User: The target is the sigma subunit of a eukaryotic AP complex: MAIKFFLMVNRQGQTRVAQYYTYTDVATRAADEAEIIRKCLARTEKQCSFIEYRTFKLVFRRYASLYFIIGCDEHENELAILEFIHMAVETLDQYFDGVSELDIMFNIEKAHFILDEMLSNGEIVETNKTRILAPVRVIDRSDKLSS

The starting binder is a nanobody: QVQLVESGGGLVQAGGSLRLSCAVSGRTVSRLSMGWFRQAPGKEREFVAGIKRIRGLIYVADSAKGRFTISRDNAKNSVYLQMDSLKPEDTALYYCAAREKPLSGSIADEDGFDYWGQGTQVTVSS

This is the structural model for those sequences.
């Protein structure tokens, strides 16, 4: 399984979370990200949530005020990636009690921590909400003690 | 049903402090997401600070960041807004708002709140 990146962007195309699992230099990455976001956000709800881009696929869905965009190997199962996006949204929704862009912006470290429990080096390693959230709840206790 | 009563407003000099209280009745405050909003004369109502019911996640508007603190006191069934380093531009009618169900949008979106207080006036003189 070769997920290349995971993006969360708002409806205006501003990136709120970006995790890359393959190396690209900063300037090339920024240009590609901007074009990827433009292509995904230009799609209507009736159009396919899959776009071929260069040597990989873009799989994306909108949930409320956020777009979730995954770049993956062209041999990956698009429907499995869509299901993963759904699971990620449900997990974030449970953690934030109704996830919105503002929740991600104010809690960026927690957002990354949750995604890291789900994805490791471009591989899906966990999709069960209870198992994903158990470690972050331990971190929440530590944060209360530290602050 | 759920009723919200703000108090603690008043006249204060710039640089001073005030603590607003929002007394909640008809529901346990821990079951509510709570927000403070304010409206200056001739302006639209704007978000100041909020606290989500789940784990008490706190959100503060940029204009109030570092100066205002929202808190929840379950024993007194109340939410507070501690306002420090007050400026004349903080002069407004301050409202407490509540919602019991998960917000369908951002906690900063006033349309997500079903219960509102009548407001308490804060006036900051130079």

Where do they meet?

Reply: The nanobody, mainly through CDR2, covers the target's helical residues Tyr95, Phe96, Leu102, Asp103 and Phe106 and loop residues Asp97, Gly98 and Asn107. Numbering is sequential along each chain, without an antibody scheme. All structures and binding effects here are model predictions, and experiments might disagree.

User: Mutations are always in the binder, and the starting design is our baseline. What about Pro102Gly with Gly105Leu, in CDR3? The proline rests on target Asp97, and the glycine grazes Ser100.

Reply: The predicted effect is strongly negative, with no reliable binding pose. Losing proline's rigidity and glycine's backbone freedom may reshape the loop.

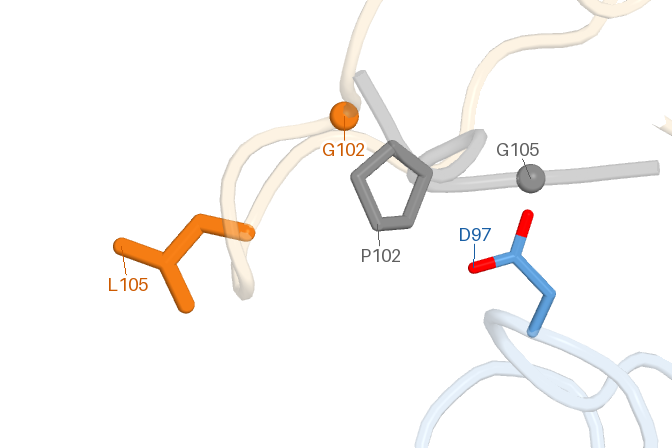
Pro102Gly and Gly105Leu overlaid on the baseline pose near Asp97, with old side chains gray, new ones orange and target residues blue. In every panel, a dashed line is a polar contact in that particular model; some don't hold up in repeat predictions, and the text doesn't count them.

User: And Lys52Ser with Ile54Leu, in CDR2? The lysine hydrogen-bonds to the target's Phe96 and Gly98 backbone and forms a salt bridge with Asp103. The isoleucine lies against Asp97.

Reply: The calculation heavily disfavors this variant and cannot place it confidently. Serine is short and neutral, so it probably cannot replace lysine's bonds, though the leucine may contribute.

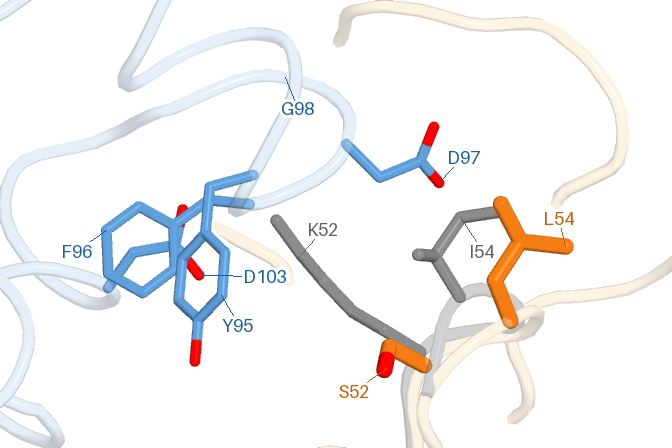
Lys52Ser and Ile54Leu on the baseline pose, near target Phe96, Asp97, Gly98 and Asp103.

User: Ser33Arg with Leu57Asp? Ser33, in CDR1, brushes target Asp97, while CDR2's Leu57 packs against Phe96.

Reply: The predicted effect is negative, and the pose is uncertain. Aspartate is likely a poor partner for an aromatic ring, and arginine may crowd the interface.

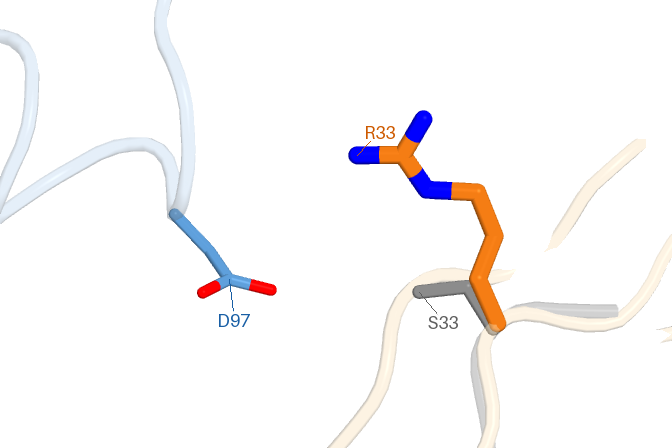
Ser33Arg on the baseline pose, beside target Asp97.

User: What if Lys52Tyr joins Leu103Asn and Gly105Glu? The lysine has those same bonds, Leu103 skims target Asp97 and Gly98, and Gly105 skims Ser100.

Reply: These are strongly disfavored, leaving no dependable pose. Plausibly, removing a positive charge and adding a negative one suits this acidic patch badly.

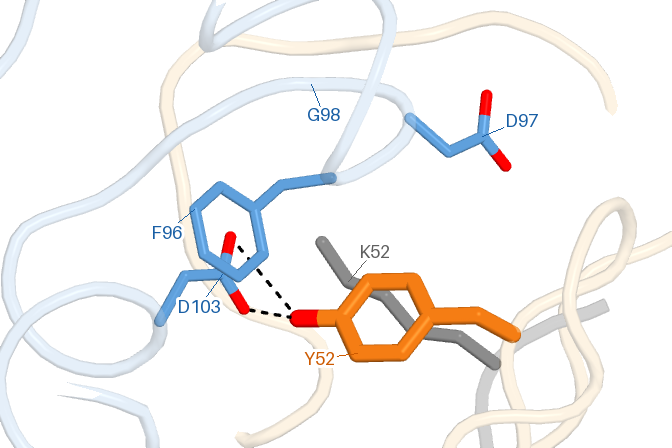
Lys52Tyr with target Phe96, Asp97, Gly98 and Asp103.

User: How about Arg53Lys and Tyr59Phe, in CDR2? Arg53 forms a salt bridge with target Asp97. Tyr59 packs against the target's Leu102, Asp103 and Phe106 and hydrogen-bonds to Asp103 and Asn107.

Reply: Conservative as they look, their predicted effect is strongly negative, with no trustworthy pose. Phenylalanine lacks the hydrogen-bonding hydroxyl, and lysine may engage Asp97 less well than arginine. Either could be responsible.

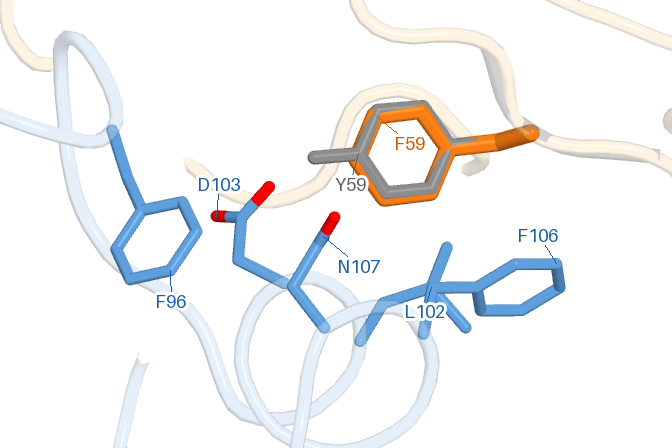
Tyr59Phe on the baseline pose, among target Leu102, Asp103, Phe106 and Asn107.

User: Tyr59Trp with Leu103Asp? That replaces the same tyrosine and the leucine lightly touching target Asp97 and Gly98.

Reply: The calculation disfavors them and settles on no clear pose. Tryptophan probably cannot reproduce tyrosine's bonding geometry, and target Asp97 may repel the new aspartate.

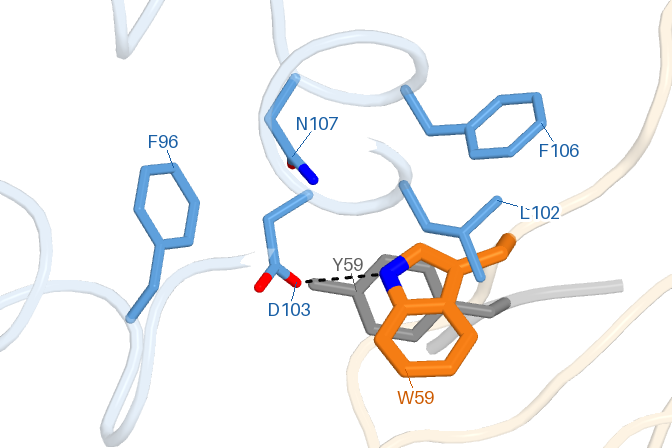
Tyr59Trp with target Leu102, Asp103, Phe106 and Asn107.

User: Both Lys52 and Tyr59 bond to target Asp103. What do Lys52Glu and Tyr59Asp do?

Reply: They have a large negative predicted effect, and the placement is unreliable. Two carboxylates replace that aspartate's partners, so repulsion is a likely cause.

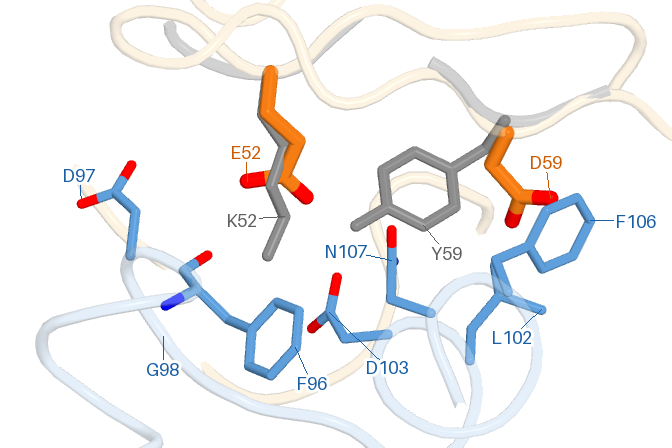
Lys52Glu and Tyr59Asp on the baseline pose, around target Phe96, Asp103 and Phe106.

User: Consider Leu57Tyr, Tyr59Leu and Ala108Ile. Leu57 meets target Phe96, Tyr59 bonds to Asp103 and Asn107, and CDR3's Ala108 just reaches the target's Leu102.

Reply: This set is heavily disfavored and yields no convincing pose. Losing Tyr59's ring and hydroxyl could explain that, so it says little about the other mutations.

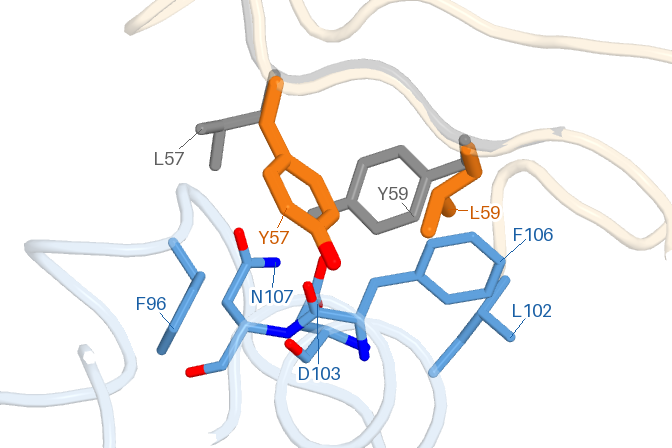
Leu57Tyr and Tyr59Leu on the baseline pose, near target Phe96, Asp103 and Asn107.

User: Leu57Ile with Gly105Phe, changing the contact with target Phe96 and the faint one with Ser100?

Reply: The predicted effect is negative, and the pose is doubtful. Every variant replacing Gly105 has fared poorly, suggesting the loop needs glycine there, though none changes it alone.

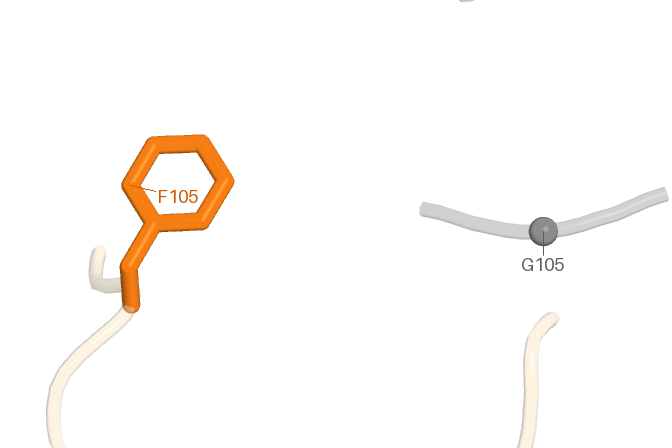
Gly105Phe on the baseline pose, with no target residue close enough to draw.

User: And Arg55His with Tyr59Lys? CDR2's Arg55 packs against target Tyr95, hydrogen-bonds to its backbone and pairs with Asp140. Tyr59 has its contacts around Asp103.

Reply: The calculation strongly disfavors the pair and finds no secure pose. Losing the tyrosine is again a plausible cause, so Arg55's importance remains unclear.

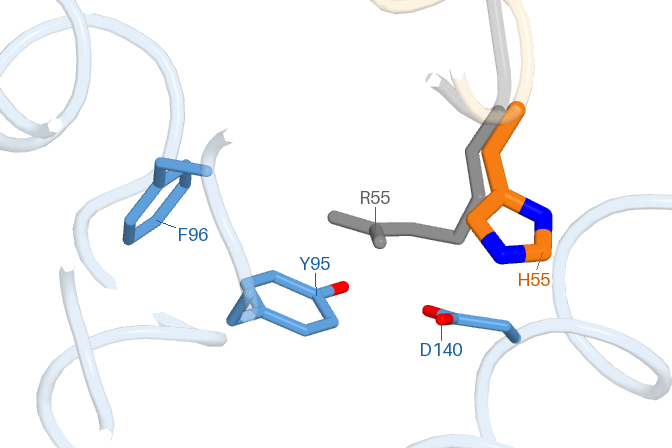
Arg55His on the baseline pose, with target Tyr95, Phe96 and Asp140.

User: What about Leu57Phe with Ser104Thr? Leu57 lies on target Phe96, while CDR3's Ser104 has no lasting contact.

Reply: The predicted effect is positive, and both mutations enter the baseline. Phe57 packs against the target's Tyr95, Phe96 and Asn107, while Thr104 still makes no stable contact. The broader ring probably covers this aromatic patch better, although its effect is not isolated.

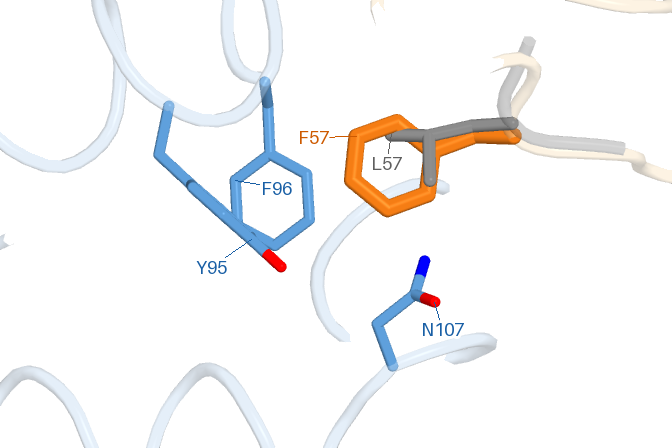
Leu57Phe with target Tyr95, Phe96 and Asn107.

User: Arg53Glu, Ile54Phe and Ser106Thr? Arg53 and Ile54 both lie against target Asp97, the arginine forming a salt bridge. CDR3's Ser106 grazes the target's Ser100 and Leu102.

Reply: This variant is strongly disfavored, with no credible pose. Reversing the charge beside Asp97 likely turns attraction into repulsion.

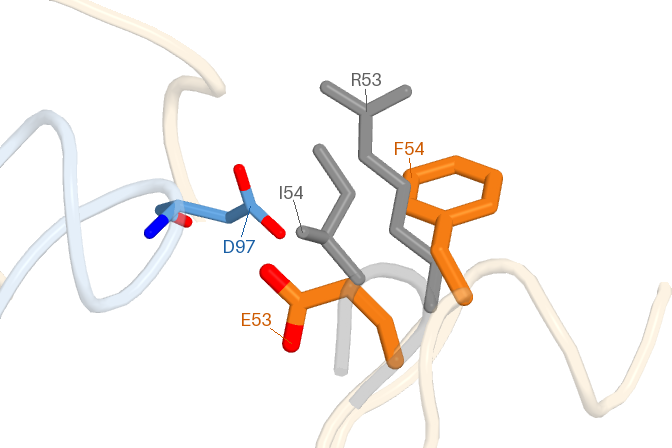
Arg53Glu and Ile54Phe beside target Asp97.

User: Arg55Gly with Pro102Arg? In the current baseline, Arg55 packs against target Tyr95 but sits near the like-charged Arg137. Pro102 rests on Asp97.

Reply: The calculation favors them, and both carry forward. Gly55 has no persistent contact. Arg102 still packs against target Asp97 and adds a salt bridge and backbone hydrogen bond to Asp93. The gain may come from those bonds, relief of repulsion, or both. Proline's rigidity is evidently dispensable here.

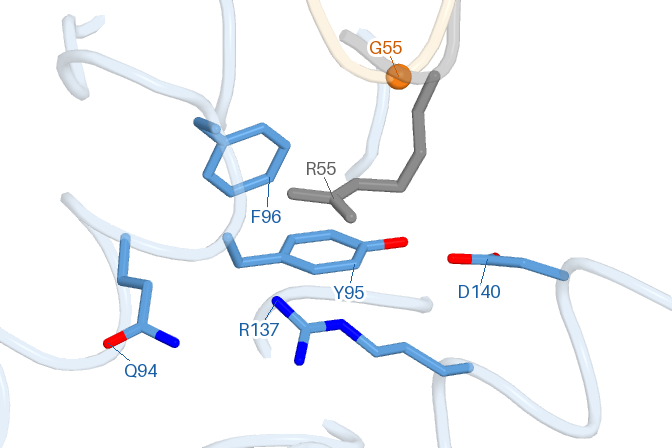
Arg55Gly near target Tyr95, Arg137 and Asp140.

User: Ile54Lys, Leu103Ser and Gly112Phe? Ile54 lies against target Asp97, Leu103 brushes Asp97 and Gly98, and CDR3's Gly112 has no regular contact.

Reply: Their predicted effect is positive, so all three join the baseline. Contacts at these positions stay the same and do not explain the gain. Elsewhere, binder Arg102 gains a hydrogen bond to target Tyr63, and binder Thr104 packs against Tyr63 and Ala64. CDR3 may have settled differently.

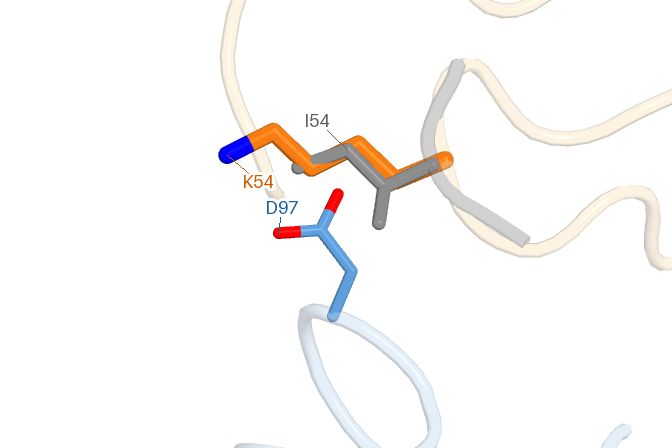
Ile54Lys beside target Asp97.

User: Lys52Arg with Gly55Ser? Lys52 still bonds to target Asp103 and the Phe96 and Gly98 backbone, while Gly55 has no consistent partner.

Reply: The predicted effect is strongly negative. Arg52 keeps those bonds and adds one to target Asp97's backbone, and Ser55 makes no lasting contact. However, binder Tyr59 loses its hydrogen bond to Asn107, and binder Arg102 loses its bond to Tyr63. The bulkier arginine may shift the fit, or serine may constrain the loop.

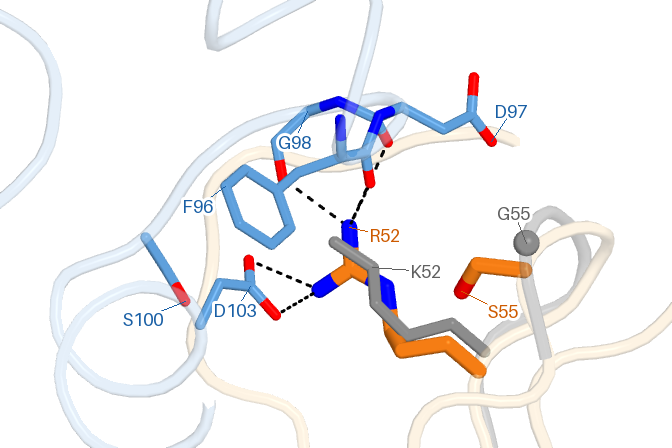
Lys52Arg and Gly55Ser with target Phe96, Asp97, Gly98 and Asp103.

User: Which design comes out best?

Reply: The baseline carrying Ile54Lys, Arg55Gly, Leu57Phe, Pro102Arg, Leu103Ser, Ser104Thr and Gly112Phe is strongly favored over the start, with a confidently predicted interface: QVQLVESGGGLVQAGGSLRLSCAVSGRTVSRLSMGWFRQAPGKEREFVAGIKRKGGFIYVADSAKGRFTISRDNAKNSVYLQMDSLKPEDTALYYCAAREKRSTGSIADEDFFDYWGQGTQVTVSS

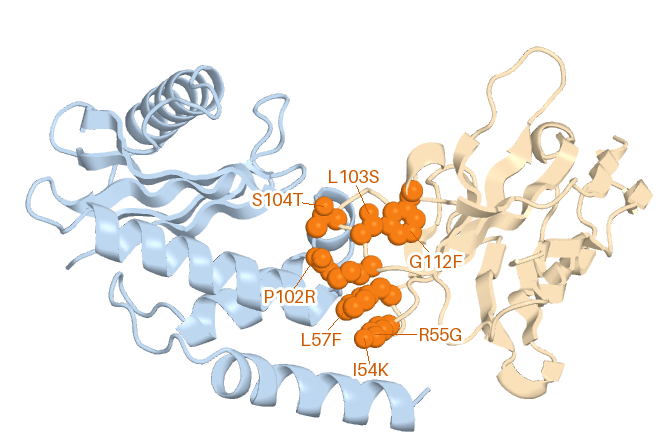
The final complex, with the target pale blue, the binder pale orange and side chains differing from the start as orange spheres.

User: What does this target want from a binder?

Reply: The predictions favor positive charges facing its aspartates: binder Lys52 at Asp103 and the nearby backbone, Arg53 at Asp97, and Arg102 at Asp93. They also favor aromatic cover, with binder Phe57 on target Tyr95 and Phe96, and binder Tyr59 against Leu102 and Phe106, hydrogen-bonding to Asp103 and Asn107. Binder Lys54 lies on target Asp97, and Thr104 extends the interface to Tyr63 and Ala64.

The predictions argue against acidic residues facing those aspartates, and perhaps positive charge near target Arg137. They disfavor every variant replacing binder Lys52, Arg53, Tyr59 or Gly105, even with similar side chains. Because mutations always come in groups, these preferences for single positions remain inferences.